Scientist: A tryptophan stands out in this site, on a helix that also carries an arginine and a glutamine. It belongs to our target, LigA from Streptomyces, whose sequence here may be just one domain: MTVSKTPEQQWAATQKRLDGLKPAVARFTICDDLDLRSRLAQAKEDAADAENLLRNLTADDAPNRMLYEQRAETARTALAEAQKAFDAKAVVLRFTAIPRRELEELQAKHPASEQEESEGADFSINTFAPALISAASLDGMPVDYAQHCMDTWSSADARGLWQAAWSIQHAARTDLGKG

The starting binder is this nanobody: DVQLVESGGGLVQAGGSLRVSCAASGRIDAGYIVGWFRQAPGKEREFVAAIDLFFRTTYYADSVKGRFTISRDSAKNTVYLQMNSLKPEDTAVYYCAASTIRNVEDFYRPENIEYWGQGTQVTVSS

Here is the predicted structure of the unmutated complex.
Amino acid sequence: MTVSKTPEQQWAATQKRLDGLKPAVARFTICDDLDLRSRLAQAKEDAADAENLLRNLTADDAPNRMLYEQRAETARTALAEAQKAFDAKAVVLRFTAIPRRELEELQAKHPASEQEESEGADFSINTFAPALISAASLDGMPVDYAQHCMDTWSSADARGLWQAAWSIQHAARTDLGKG
Amino acid sequence: DVQLVESGGGLVQAGGSLRVSCAASGRIDAGYIVGWFRQAPGKEREFVAAIDLFFRTTYYADSVKGRFTISRDSAKNTVYLQMNSLKPEDTAVYYCAASTIRNVEDFYRPENIEYWGQGTQVTVSS
């Protein structure tokens, strides 16, 4: 404890910690069972409502506290059950940030056409999006499957897939102290 | 962070046209949905139009469809709302809005919006 490290020893220790940092991971969850999705969404809303009512009780509401507590417990139990059923059916895809240089090189390979630029595009959506989805995939998604998703999935699902892969490229691990 | 500044509001006669602009001071890129809401006196803030900056898809409230057009100039980091065939019912404060939400349906709800502008007044006289 009392032995001071040299600057070179301190940097070596710091470098080892930096090299060991885990990459940021984004999750994209998809489930085609509309009943399970609806049940989970309703259960989340019910639980949030019940907890908010319980949190906001006043002294004038004290005689009813037990009823609100029971409602909140019922909602939490229903949420846990709905979540479990959803998780059993959902498919989770995972994405990570790729090195800055690789991202820049990948984007440069997919420049916007003149027409796309005139419409405000920063890159070719049809070729860059599946390339990035594949390159950032922790599940090993091939680029041709990523293209298939972008071509055949609903707009909302395709947007969600793209946003998971794209947004993680911009997730900073250095936002300490921001309000 | 992102700041949004609207401009271009004013007084116009019914049947006329007006274009409002939303200039962003921060990074607005293909991860965003950007759009417009409006609020008439005594009413709730309501969705008007949005553009998905990745897919270039545009979305409009039924009350403005066919009359309003949303577009983007990425070089100027600006989103426009071209308002044609204006009606007195279009009178409101128009707010620029931006969010990185996954589903456009969530953009229609004001509580899901991450960034708001200060608003610009549009008044349509009869």
């Amino acid at each position: 404890m009392t032995v001071s490290k040299t600057p070179e020893q301190q940097w070596a220790a710091t470098q080892k910690r930096l090299d060991g940092l885990k990459p940021a991971v984004a999750r994209f969850t998809i489930c085609d069972d509309l009943d399970l999705r609806s049940r989970l969404a309703q259960a989340k809303e019910d639980a949030a409502d019940a907890e908010n009512l319980l949190r906001n009780l006043t002294a004038d509401d004290a005689p009813n506290r037990m009823l609100y507590e029971q409602r909140a417990e019922t909602a939490r139990t229903a949420l846990a059950e709905a979540q479990k059923a959803f998780d059993a059916k959902a498919v989770v895809l995972r994405f990570t940030a790729i090195p800055r240089r690789e991202l820049e090189e990948l984007q440069a390979k997919h420049p916007a056409s003149e027409q796309e630029e005139s419409e405000g595009a920063d890159f070719s959506i049809n070729t860059f999006a599946p390339a990035l989805i594949s390159a950032a995939s922790l599940d090993g998604m091939p680029v041709d499957y990523a293209q298939h998703c972008m071509d055949t999935w609903s707009s909302a699902d395709a947007r969600g897939l793209w946003q998971a892969a794209w947004s993680i490229q911009h997730a900073a691990r250095t936002d300490l102290g921001k309000g | 962070d992102v700041q949004l500044v609207e401009s271009g509001g004013g007084l116009v006669q019914a049947g006329g046209s007006l274009r409002v602009s939303c200039a962003a001071s921060g990074r607005i890129d293909a991860g965003y949905i950007v759009g417009w809401f409006r609020q008439a006196p005594g009413k709730e803030r309501e969705f008007v139009a949005a553009i998905d900056l990745f897919f270039r898809t545009t979305y409009y409230a039924d009350s403005v469809k066919g009359r309003f057009t949303i577009s983007r100039d990425s070089a100027k980091n600006t989103v426009y709302l071209q308002m044609n065939s204006l009606k007195p019912e279009d009178t409101a404060v128009y707010y620029c809005a931006a969010s990185t939400i996954r589903n456009v349906e969530d953009f229609y709800r004001p509580e899901n919006i991450e960034y708001w502008g200060q608003g610009t007044q549009v008044t349509v006289s009869s």

What is our evidence?

Colleague: Every structure and every effect on binding comes from a computer prediction of the interface, with nothing measured. The tryptophan is the target's Trp162, and its neighbors are Arg159 and Gln163. We number each chain sequentially, without an antibody scheme, and compare each candidate with the parent sequence, the best design so far.

Scientist: What does F54T do in CDR2?

Colleague: It is predicted to bind far better, and becomes the parent sequence. The binder's Phe54 lies against target Phe123, Ile125, Ala129, Met150 and Trp162, while threonine keeps only Ile125 and Trp162. Since less contact scores better, the ring may be too bulky for this hydrophobic patch.

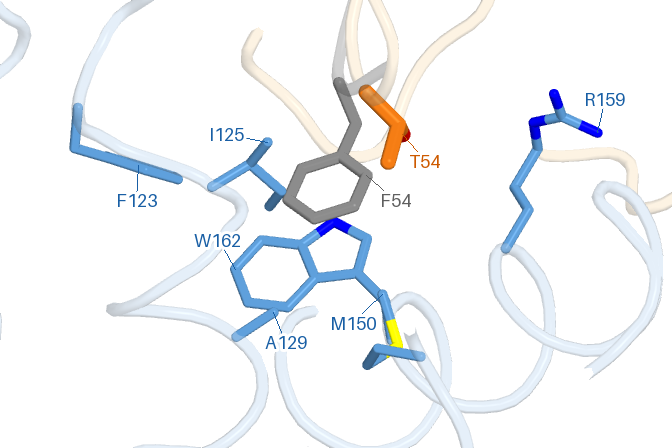
F54T among target Phe123, Ile125, Met150 and Trp162, with the old side chain gray, the new one orange and target residues blue. Here and below, any dashes link polar atoms that lie close in one sampled model; the discussion ignores those that don't recur across predictions.

Scientist: And I101P, in CDR3?

Colleague: Predicted binding is about the same, so isoleucine stays. Both residues merely graze target Arg159 and Gln163, which suggests this side chain contributes little.

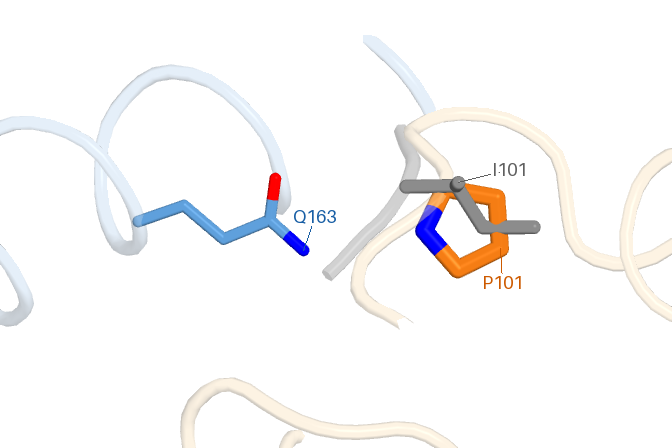
I101P beside target Gln163.

Scientist: What about T54I?

Colleague: This candidate is predicted to bind worse, and we keep threonine. Both touch target Ile125 and Trp162, so the contacts don't explain it. Considering phenylalanine too, I infer that the position prefers something smaller or more polar.

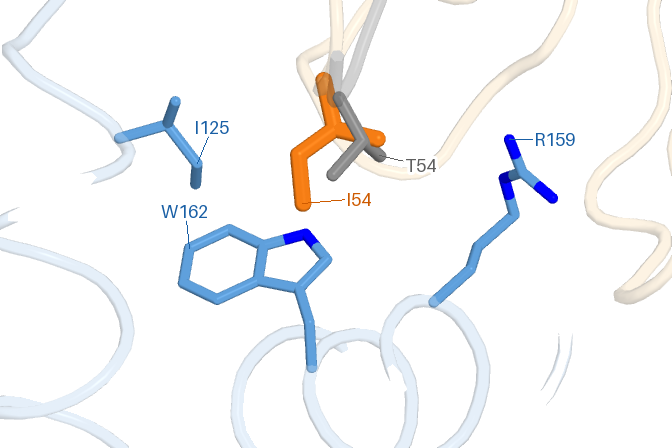
T54I near target Ile125, Arg159 and Trp162.

Scientist: How does I101K fare?

Colleague: Far worse, the prediction says. Isoleucine only brushes target Arg159 and Gln163, yet with lysine the binder has no reliable placement. Proline is tolerated, so the trouble may be a positive charge near Arg159.

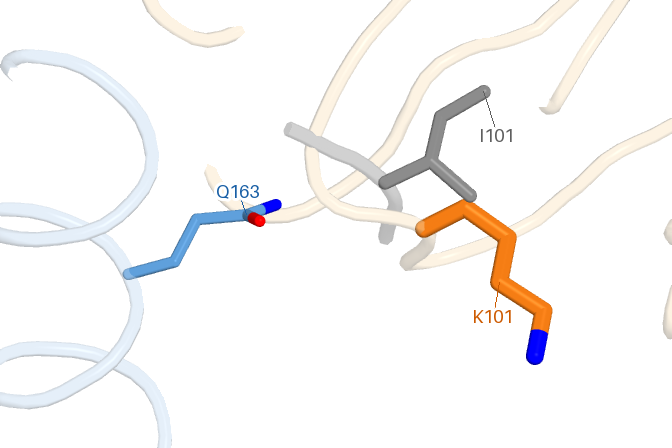
I101K beside target Gln163.

Scientist: Back in CDR2, what comes of F55E?

Colleague: It is predicted to bind far worse. The binder's Phe55 rests on target Met150, Ala158 and Arg159, and the glutamate candidate cannot be positioned with confidence. A carboxylate might pair with arginine, but it probably cannot replace a ring covering nonpolar surface.

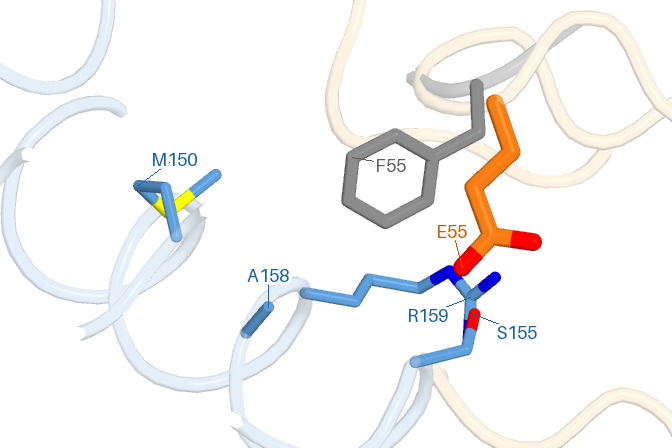
F55E laid onto the earlier design's pose, near target Met150, Ala158 and Arg159.

Scientist: What about the CDR3 substitution R102Q?

Colleague: Predicted binding is better, and this becomes the parent sequence. Arginine reaches target Phe28 and hydrogen-bonds to the backbone of target Thr29. Glutamine gives those up to nestle against Ala156 and bond to its backbone, keeping the contact with Gly160 and a main-chain bond to Arg159. A shorter, neutral side chain may suit this helix, particularly with the target's arginine nearby.

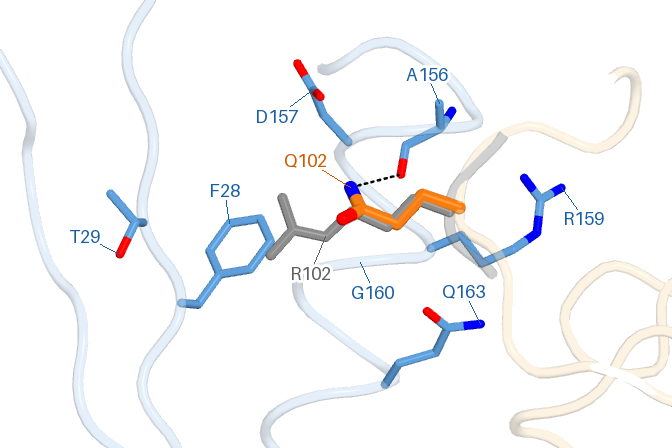
R102Q with target Phe28, Thr29, Ala156, Arg159 and Gly160.

Scientist: And D29E in CDR1?

Colleague: The candidate is expected to bind far worse. The binder's Asp29 sits against target Trp166 and hydrogen-bonds to it, whereas glutamate leaves the binding mode uncertain. The charge is unchanged, so the extra methylene presumably spoils the geometry.

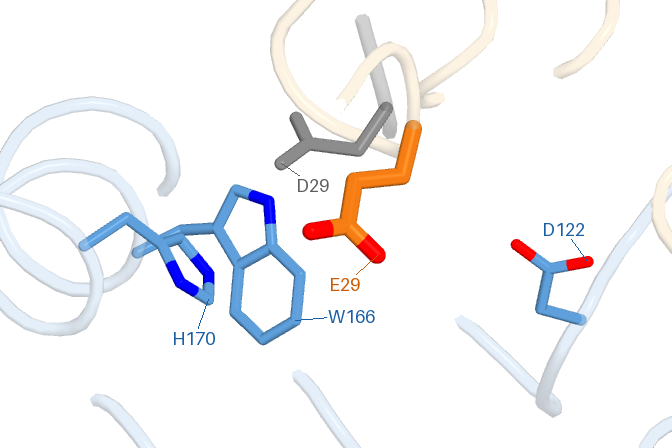
D29E near target Asp122, Trp166 and His170.

Scientist: What does I101V give?

Colleague: No real change in predicted binding, so Ile101 remains. In this parent sequence it hydrogen-bonds to target Gln163 through its backbone, and valine does likewise. That fits a position accepting various nonpolar side chains.

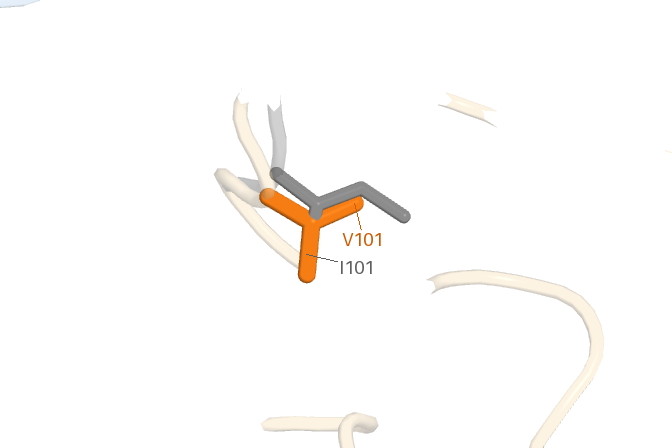
I101V, with no target residue close enough to be drawn.

Scientist: How about I51T in CDR2?

Colleague: That one is predicted to bind worse. Isoleucine skims target Glu119, and threonine has no lasting contact. The binder's framework Ser74 also loses its hydrogen bond to the backbone of target Ala121, so Ile51 may act indirectly, by supporting the nanobody's local shape.

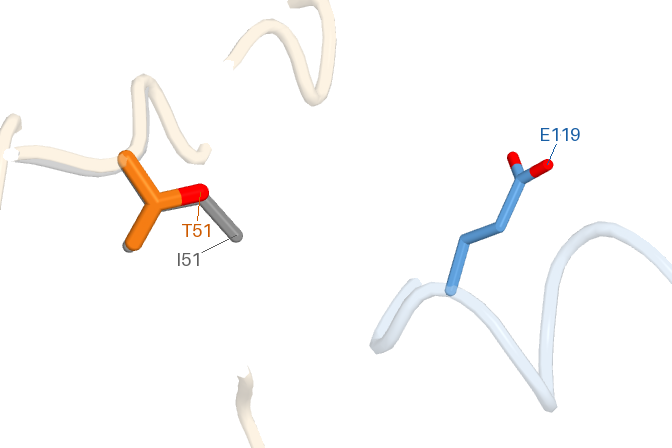
I51T near target Glu119.

Scientist: What happens with G31D in CDR1?

Colleague: Predicted binding is far worse. Aspartate keeps glycine's backbone bond to target Gln163 and adds contact with Trp166, while the binder's Ser74 trades its bond to target Ala121 for one to Asp122. Those changes hardly explain such a drop. Perhaps the loop needs glycine's flexibility, or the charge is poorly accommodated.

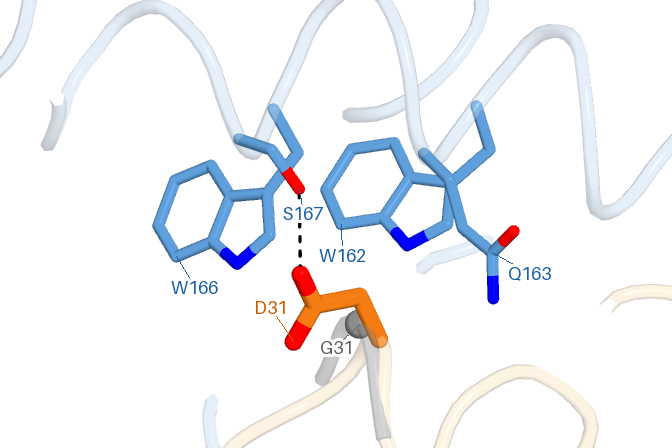
G31D among target Trp162, Gln163, Trp166 and Ser167.

Scientist: Next door, A30I?

Colleague: It is predicted to bind far worse. The binder's Ala30 touches target Phe123, and its backbone hydrogen-bonds to Asp122 and Trp162. With isoleucine, no trustworthy arrangement emerges. Branching so close to the main chain might crowd those bonds.

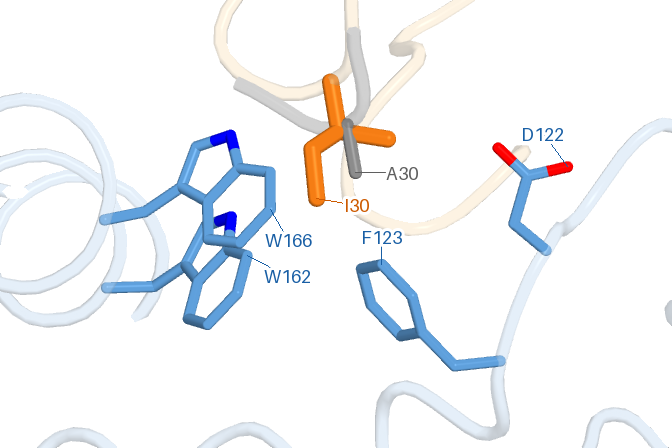
A30I near target Asp122, Phe123 and Trp162.

Scientist: What about G31N/D52Y together?

Colleague: The pair is predicted to bind far worse. In the parent sequence, Gly31 bonds to target Gln163 and CDR2's Asp52 forms a salt bridge with target Arg159. The candidate has no dependable docking position. Tyrosine cannot make that salt bridge, but we cannot divide the blame between the substitutions.

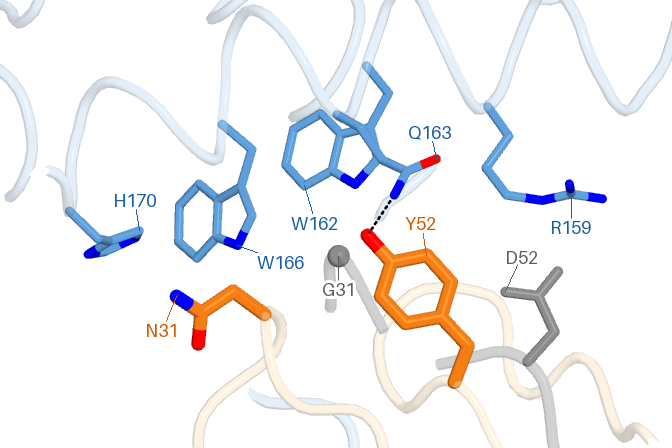
G31N/D52Y near target Arg159, Trp162, Gln163 and Trp166.

Scientist: And G31F/D52Q?

Colleague: Again predicted to bind far worse, with the placement unresolved. Glutamine removes the charge facing target Arg159, and phenylalanine adds bulk beside target Gln163. Either could be responsible, though every candidate replacing Gly31 does badly.

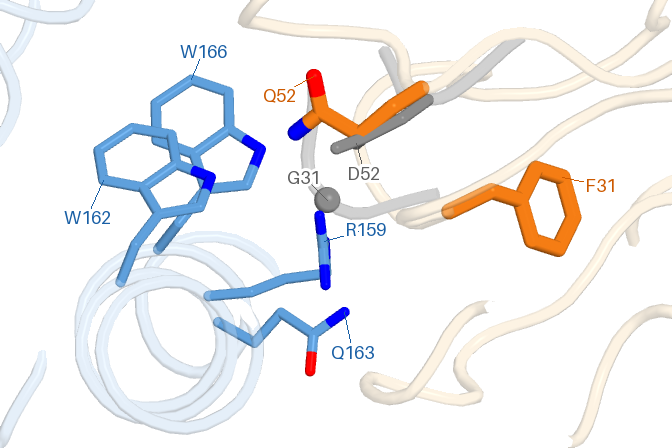
G31F/D52Q laid onto the earlier design's pose, near target Arg159, Trp162 and Gln163.

Scientist: How does A30S compare?

Colleague: Far worse for predicted binding. Like alanine, serine touches target Phe123 and bonds to Asp122 and Trp162, and it also leans on Trp162. Elsewhere, the binder's Gln102 stops resting on target Ala156. The contacts say little about why, but a hydroxyl may be unwelcome between aromatic rings.

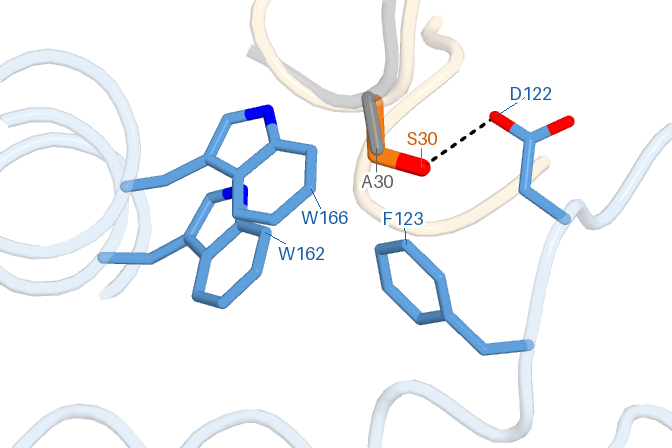
A30S near target Asp122, Phe123 and Trp162.

Scientist: What about A30M/T100Y?

Colleague: This candidate is predicted to bind better and becomes the parent sequence. Met30 spreads over target Ala121, Asp122 and Phe123, keeping the backbone bond to Trp162 but losing the one to Asp122. In CDR3, Thr100 scarcely reaches target Gln163, whereas tyrosine lies against Gln163 and Ser167. Being nonpolar and unbranched, methionine may fit where serine and isoleucine do not. Neither substitution appears alone, so the gain belongs to the pair.

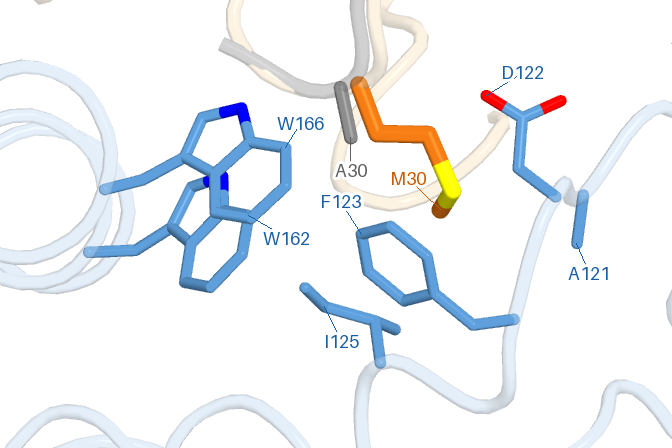
A30M near target Ala121, Asp122, Phe123 and Trp162.

Scientist: And R56L/Y108F?

Colleague: Predicted binding is about level, so neither is carried forward. CDR2's Arg56 contacts target Glu116, Glu119 and Ala121, with a salt bridge to Glu119. Leucine loses the bridge and lies along Glu119, Gly120 and Ala121. CDR3 position 108 has no sustained target contact either way. The binder's Tyr100 gains a bond to the backbone of target Gln163, while its Asp52 and Ser74 lose packing on target Arg159 and Gly120, respectively. Gains and losses may cancel.

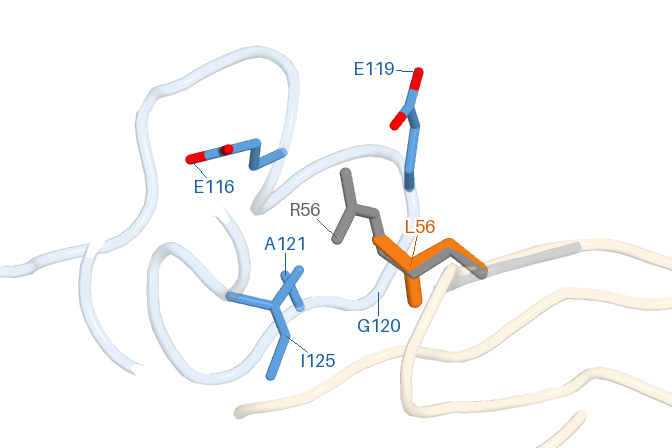
R56L near target Glu116, Glu119, Gly120 and Ala121.

Scientist: Which design comes out best overall?

Colleague: The one carrying A30M/F54T/T100Y/R102Q. It is predicted to bind far better than the start, with moderate confidence in the interface. Its sequence is: DVQLVESGGGLVQAGGSLRVSCAASGRIDMGYIVGWFRQAPGKEREFVAAIDLTFRTTYYADSVKGRFTISRDSAKNTVYLQMNSLKPEDTAVYYCAASYIQNVEDFYRPENIEYWGQGTQVTVSS

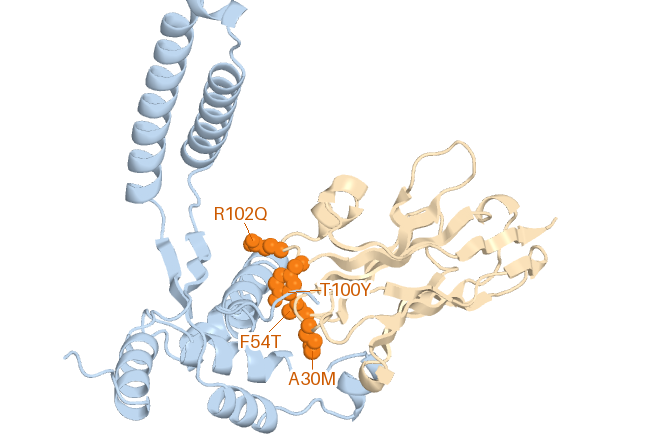
The final complex, with the target pale blue, the binder pale orange and side chains that differ from the start as orange spheres.

Scientist: So what does this target want from a binder?

Colleague: The predictions favor small Thr54 against target Ile125 and Trp162, aromatic Phe55 over Met150 and Arg159, and neutral Gln102 at Ala156. In CDR1 they favor short, acidic Asp29 at target Trp166, glycine at 31, and alanine or methionine at 30 beside target Phe123, the methionine accompanied by Tyr100 on target Gln163.

The modelled interface also includes salt bridges from Asp52 to target Arg159 and from framework Arg72 to target Asp122, though neither is tested alone. Binder position 56 appears more forgiving, and 101 accepts isoleucine, valine or proline. The predictions argue against large hydrophobic residues at 54, glutamate at 29 or 55, serine or isoleucine at 30, lysine at 101, threonine at 51, and replacing Gly31.